Substitutions in an antibody Fv against small ribosomal subunit protein bS6

The target was small ribosomal subunit protein bS6 from Clostridia: MRKYETIFILNPSFDEETVKANIEKFKGVIENGGGTVENVDFWGKRKLAYEISKVSEGFYTLVNFTANPELPRELDRIFRITDGVIRHIIVNEQV

Starting Fv, with heavy (HC) and light (LC) chains each numbered sequentially: VH: QVQLVQSGAEVKKPGSSVKVSCKASGGIFRLYNYHWVRQAPGQGLEWMGIILPLYDLAYYNQRFKGRVTITADESTSTAYMELSSLRSEDTAVYYCARRDKFSKIYKPFDVWGQGTLVTVSS VL: DIVMTQTPLSLSVTPGQPASISCRSSQSLVRIFGSKSLHWYLQKPGQSPQLLIYEISNRASGVPDRFSGSGSGTDFTLKISRVEAEDVGVYYCMQYVQLPVTFGQGTKLEIK

The predicted pose of the binder on its target:
Amino acid sequence: MRKYETIFILNPSFDEETVKANIEKFKGVIENGGGTVENVDFWGKRKLAYEISKVSEGFYTLVNFTANPELPRELDRIFRITDGVIRHIIVNEQV
Amino acid sequence: QVQLVQSGAEVKKPGSSVKVSCKASGGIFRLYNYHWVRQAPGQGLEWMGIILPLYDLAYYNQRFKGRVTITADESTSTAYMELSSLRSEDTAVYYCARRDKFSKIYKPFDVWGQGTLVTVSS
Amino acid sequence: DIVMTQTPLSLSVTPGQPASISCRSSQSLVRIFGSKSLHWYLQKPGQSPQLLIYEISNRASGVPDRFSGSGSGTDFTLKISRVEAEDVGVYYCMQYVQLPVTFGQGTKLEIK
């Protein structure tokens, strides 16, 4: 089991119920894949710049989880094919 | 032992800025998120913002309207809070606090710095 | 913003007697990730705040069993079964269901 963190940004036009459903979906991907969700920080709708000239508006959610290394690959795949996920980052926090 | 050690007390004039430091020991700095909370004399606790050192990403309480900047320096394991355009109402003790992101049970702010008194007077 | 309201704001207690502090939130603290995101802190005179109770009812390390927390939804209670001199200070409830993090106004506990 390794420590991971993901930040994903959802479409800023989503209503609260849609945001909640997506967060539950991604928590479920982690848990059903044998991972453990350790922390969920919901930041709400934000317009943040974390690199010069890069600004992304949307609903920011940060999740800390532990899992076997194959799970982040599946989570990455799910993010890429899920409508409404504007951006995502998955980082191994032990490196 | 996990510790957050803050810089010393400061006296400032209205309109100036203050930058408070919070040096962390125990654990890998980037594996924690750092928060700033202040307390005016005889008053309650007020959350100012958070820094995620792993991403150099900060979020601020809107009530400070861009007057607050929170940063982190991993090479020195130190978080900073800078408050600009100081007013007498900003006289307070400023605390840093952190949370282990991978605790099995969520425990927000289980480690606090000792506090830094900032006095704003003409 | 979620407003946290504590009652009473001040409490004077004879040693050995019980004490009870109420915390009410302006919104339900039952959310997708924060159904138990209500916490209690104690700030003893001249000290930084220290975690007392986390996730409504769990005592932090080193906290005596005379402290207990309960509640759900919008209504939460901290109880001290037998107040001791060392319990003097200001008690704060706090939510971390969503940002910004917010605290109650504080309840000052004094010994008669």

All structures and binding effects were computed rather than measured, and may be mistaken.

(1) The first design carried HC Y55L in CDR-H2, where the tyrosine hydrogen-bonded to target E5 and lay against E5, I7 and I89. Introducing it improved predicted binding, and it was carried forward. Leucine lost the hydrogen bond but kept those neighbors and added target V91, while nearby contacts shifted. A compact aliphatic side chain probably fitted this largely hydrophobic strand surface better.

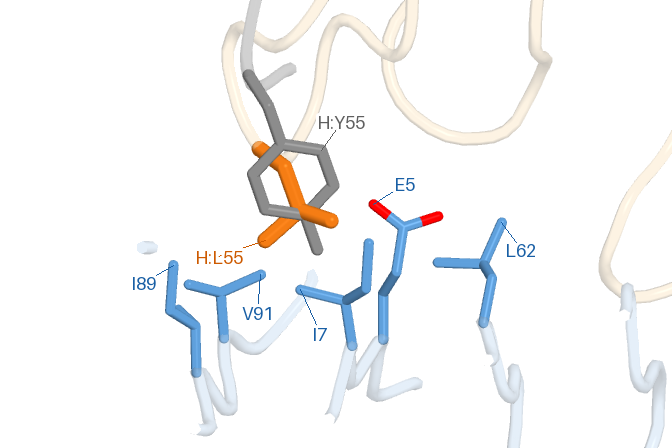
HC Y55L with target E5, I7, L62, I89 and V91, showing the old side chain in gray, the new in orange and target residues in blue. These views use one predicted model apiece and draw its polar contacts as dashes; only those that persist from model to model count as bonds in the text.

(2) This design combined HC L54F with LC V97N. HC L54 rested on target E5, V91, N92 and E93, while LC V97, in CDR-L3, grazed target F42. The variant was predicted to bind far less tightly than the best design so far. No reliable complex emerged, so crowding by the phenyl ring could not be distinguished from an effect of the polar asparagine.

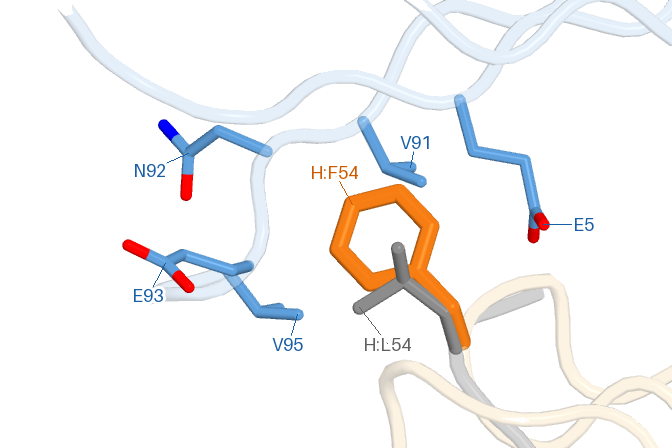
HC L54F, overlaid on the earlier pose, with target E5, V91, N92, E93 and V95.

(3) HC Y59E was paired with HC F102H. Y59, in CDR-H2, contacted target R46 and L48 and hydrogen-bonded to R46; F102, in CDR-H3, lay against target K3, Y4, E38 and N64. Together the substitutions greatly weakened predicted binding. The Fv could not be placed with confidence, and this design alone could not show which aromatic ring mattered more.

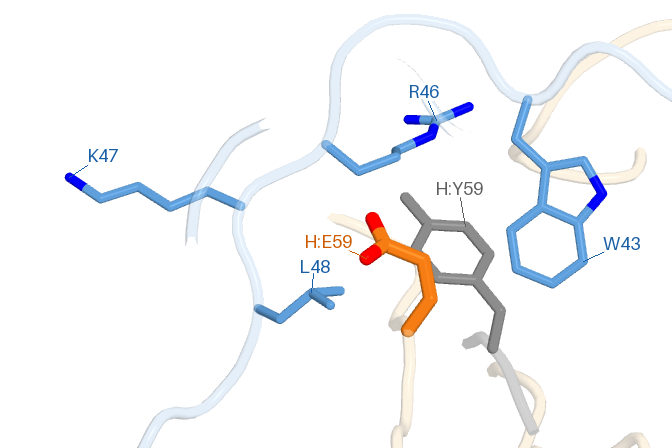
HC Y59E with target W43, R46, K47 and L48.

(4) HC L55E replaced the leucine that sat on target E5, I7, I89 and V91. Modeling suggested much looser binding than for the best design so far. There was no dependable pose to inspect, but a carboxylate would probably be costly to bury among hydrophobic side chains and beside the acidic target E5.

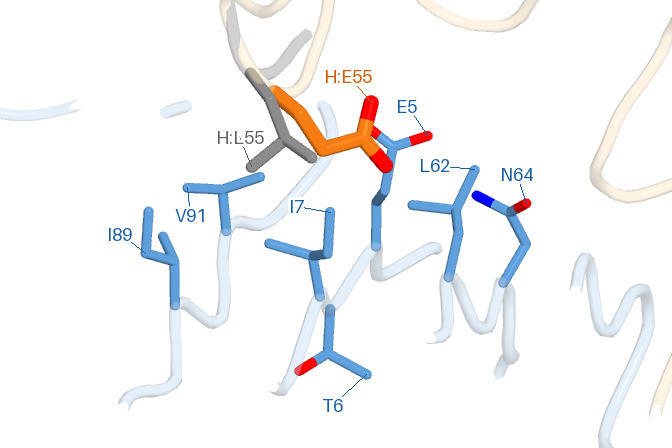
HC L55E, overlaid on the earlier pose, with target E5, T6, I7, L62, N64, I89 and V91.

(5) HC L31N and HC P108G were made together. L31, in CDR-H1, contacted target K3 and E93, whereas P108, in CDR-H3, had no consistent target contact. The pair brought an improvement in predicted binding, and both were retained. N31 only brushed the same two residues, G108 made no stable contact, and HC Y59 gained packing against target W43. A polar residue may have suited the charged surroundings, or glycine may have relaxed the loop, but neither substitution was tested alone.

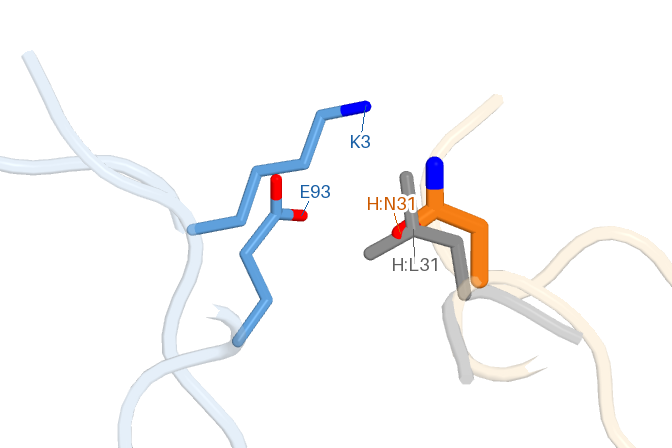
HC L31N with target K3 and E93.

(6) HC F102R exchanged the ring lying on target K3, Y4, E38 and N64 for a cationic side chain. The variant was expected to bind far less tightly than the best design so far. Arginine formed a salt bridge with target E93 but kept only K3 of the former partners, bringing like charges together. HC K107 also lost its hydrogen bond to the target E38 backbone. Lost packing and repulsion probably outweighed the new ion pair.

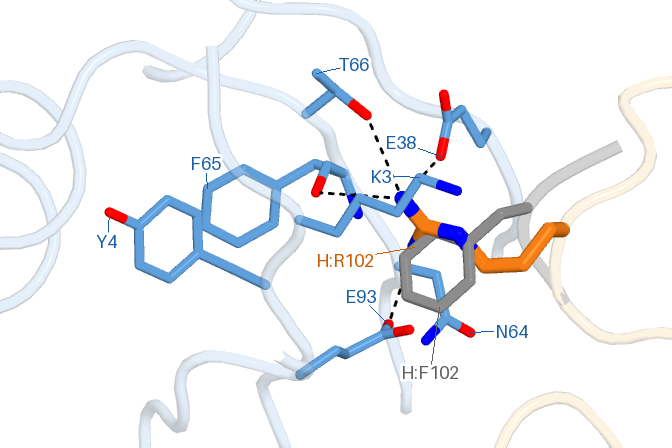
HC F102R with target K3, Y4, E38, N64, F65, T66 and E93.

(7) HC Y59K replaced the tyrosine that touched target W43, R46 and L48 and hydrogen-bonded to R46. Its computed effect was to weaken binding sharply. No trustworthy pose was obtained, although repulsion between the lysine and target R46 was a plausible cause.

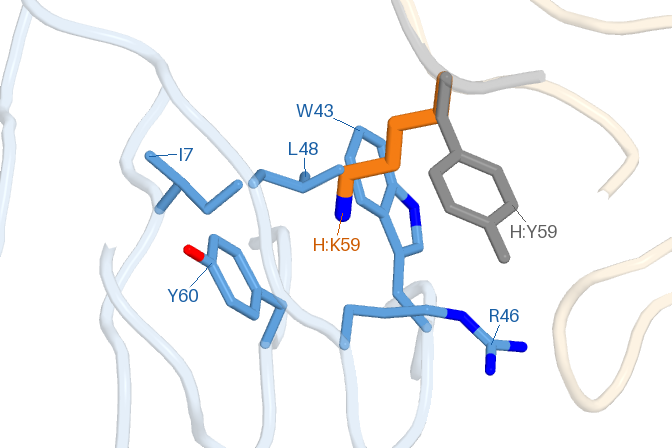
HC Y59K, overlaid on the earlier pose, with target I7, W43, R46, L48 and Y60.

(8) This design joined HC L57I to HC F102E. L57, in CDR-H2, leaned on target W43, and F102 on target K3, Y4, E38 and N64. The modeled complex suggested looser binding than for the best design so far. I57 kept W43 and added target I7, but E102 had no lasting contact. HC K101 lost packing and HC K107 its hydrogen bond, while CDR-H1 gained contacts at the target's C-terminal end. The losses pointed to F102E, though it was not isolated.

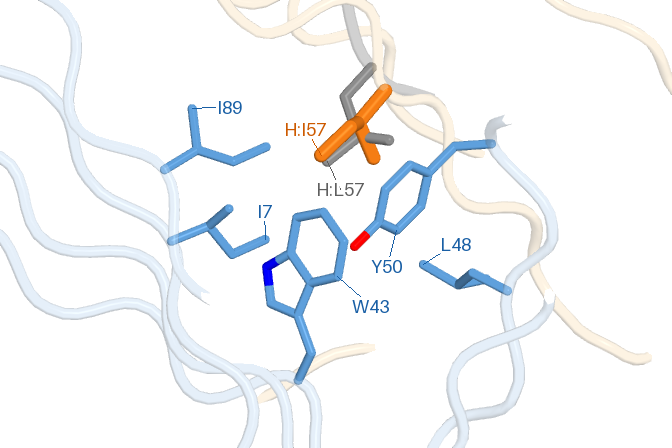
HC L57I with target I7, W43, L48, Y50 and I89.

(9) HC R30N shortened a CDR-H1 residue that lay against target E93 and hydrogen-bonded to its backbone. Introducing it gave essentially no shift in predicted binding, and R30 was kept. N30 made no persistent target contact, and LC F33 lost its contact with target K20. The arginine's hydrogen bond apparently contributed little, perhaps because water could replace it.

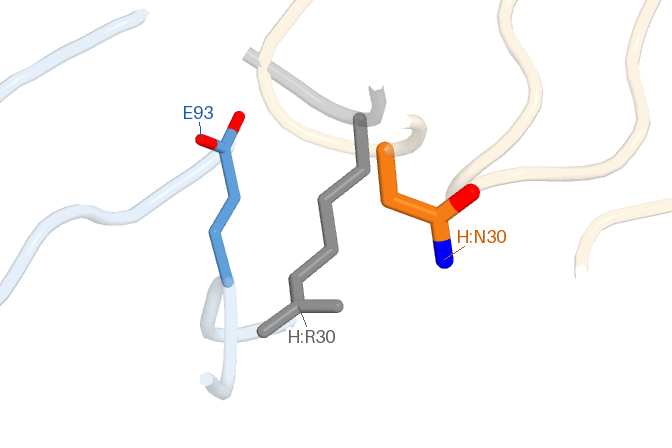
HC R30N with target E93.

(10) HC N33S altered a CDR-H1 residue in marginal contact with target E5, D41 and L62. The variant was predicted to bind more tightly than the best design so far, and took its place. Serine had no regular target contact, so the contacts did not explain the gain. A smaller side chain may have eased the fit of its neighbors.

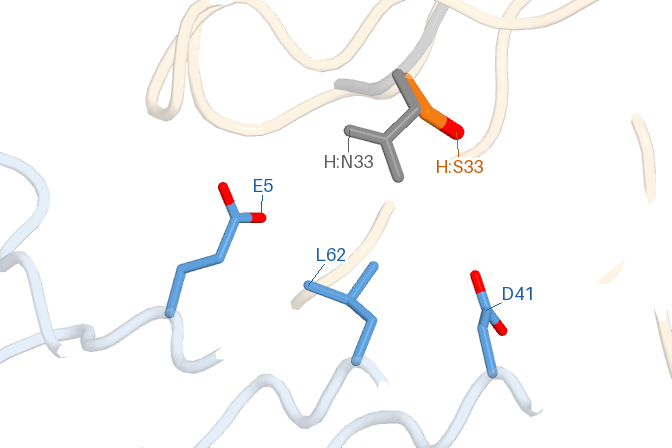
HC N33S with target E5, D41 and L62.

(11) LC I32G removed a CDR-L1 side chain that rested on the target's helical residues K20 and E24. This left predicted binding about as it was, and the substitution was not adopted. Glycine only skimmed E24, suggesting that packing against these flexible, charged side chains had been worth little.

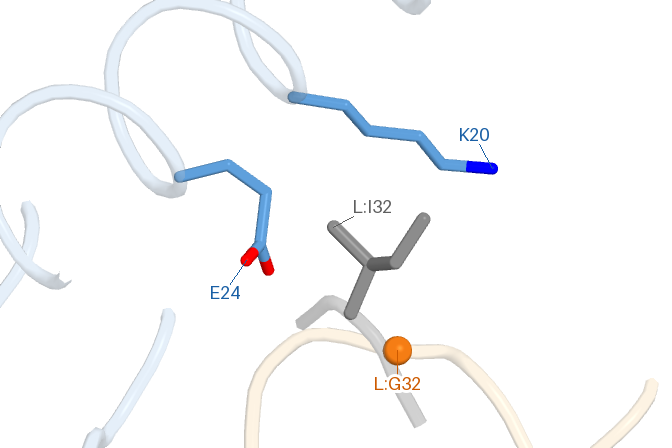
LC I32G with target K20 and E24.

(12) HC K101T replaced a CDR-H3 lysine that contacted target E5 and N64 and formed a salt bridge with E5. The model indicated looser binding than for the best design so far. Threonine made only glancing contact with target E5, E38, N39 and N64, and LC F33 lost its packing against target K20 and F42. The short, neutral side chain probably lacked the reach and charge to engage this acidic area.

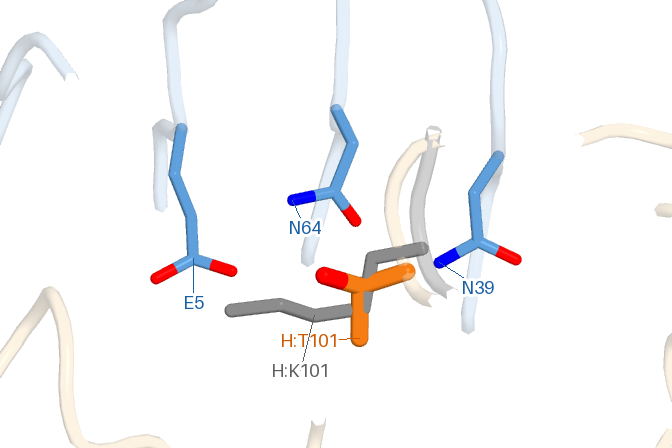
HC K101T with target E5, N39 and N64.

(13) HC S103V changed a CDR-H3 serine that lightly touched target E38. The result was a decline in predicted binding. Valine made no sustained target contact, and the contacts offered no clear explanation. A branched, nonpolar residue may have disfavored the loop's bound shape.

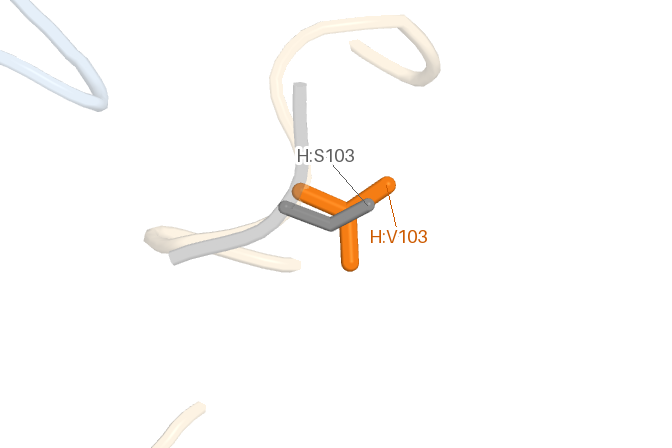
HC S103V, with no target residue close enough to be drawn.

(14) HC Y59E was now made alone, at the tyrosine that lay on target W43, R46 and L48 and hydrogen-bonded to R46. The variant was expected to bind about as well as the best design so far, and was not carried forward. Glutamate kept all three partners and formed a salt bridge with R46, which also gained a hydrogen bond from the HC Y60 backbone. Charge pairing probably compensated for the lost ring. This cast suspicion on HC F102H in design 3, although the background sequence had since changed.

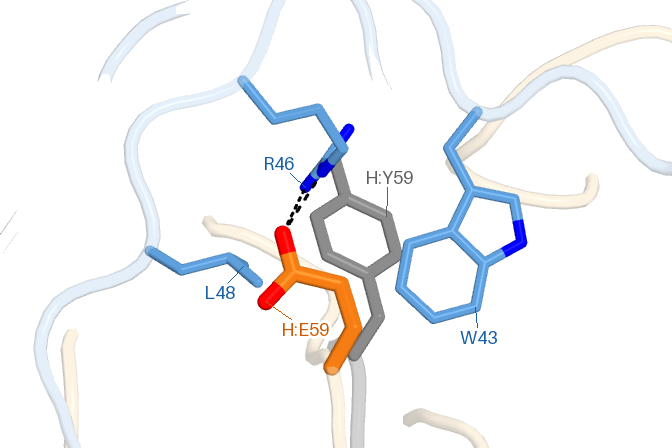
HC Y59E with target W43, R46 and L48.

(15) HC R99E reversed the charge of a CDR-H3 residue that hydrogen-bonded to target N39 and formed a salt bridge with target D41. The substitution left computed binding roughly unchanged, and R99 stayed. E99 sat near the like-charged D41, but HC K101 switched its salt bridge from target E5 to D41. That rearrangement may have offset the repulsion.

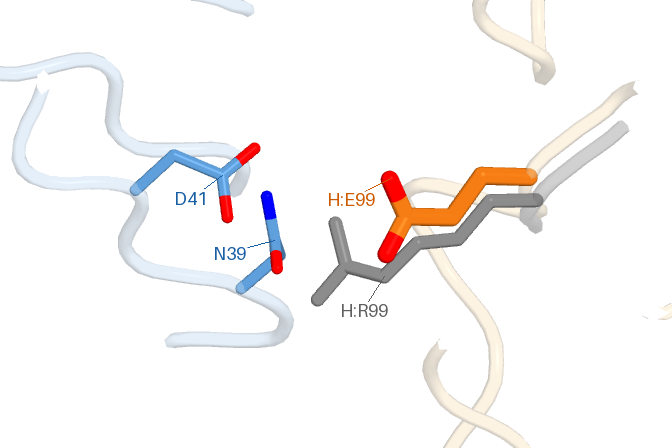
HC R99E with target N39 and D41.

The best design overall was design 10, which carried HC L31N, N33S, Y55L and P108G with an unchanged LC. It was predicted to bind far better than the starting Fv, with moderate confidence in the modeled interface.

Its sequences were: VH: QVQLVQSGAEVKKPGSSVKVSCKASGGIFRNYSYHWVRQAPGQGLEWMGIILPLLDLAYYNQRFKGRVTITADESTSTAYMELSSLRSEDTAVYYCARRDKFSKIYKGFDVWGQGTLVTVSS VL: DIVMTQTPLSLSVTPGQPASISCRSSQSLVRIFGSKSLHWYLQKPGQSPQLLIYEISNRASGVPDRFSGSGSGTDFTLKISRVEAEDVGVYYCMQYVQLPVTFGQGTKLEIK

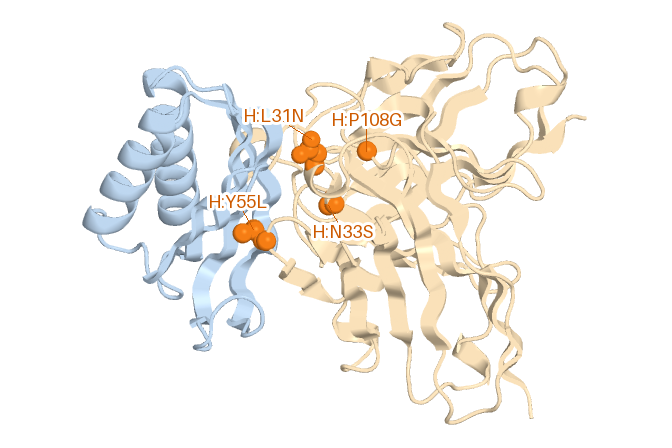
The final complex, with the target in pale blue, the binder in pale orange and side chains that differ from the start as orange spheres.

The predictions favored a binder that covered the target's strands with hydrophobic CDR-H2 side chains: HC L55 on target I7, I89 and V91, HC L54 beside it on V91, and HC L52 and L57 on target W43. At HC 55, leucine was preferred to tyrosine, and glutamate was strongly disfavored. HC 59, facing target R46, accepted tyrosine or glutamate but not lysine. LC F33 and L99 extended the modeled packing over target F42 and W43, respectively, but were never varied.

In CDR-H3, the predictions favored phenylalanine at HC 102, since every design that replaced it fared worse, and a long cationic side chain at HC 101 within reach of target E5 or D41. Serine was preferred to asparagine at HC 33 and to valine at HC 103, despite little direct contact, whereas HC R30, HC R99 and LC I32 each tolerated the one replacement tried. The changes the predictions most clearly argued against were an acid in the hydrophobic patch beside target E5, a positive charge next to target K3 or R46, and loss of the HC F102 ring.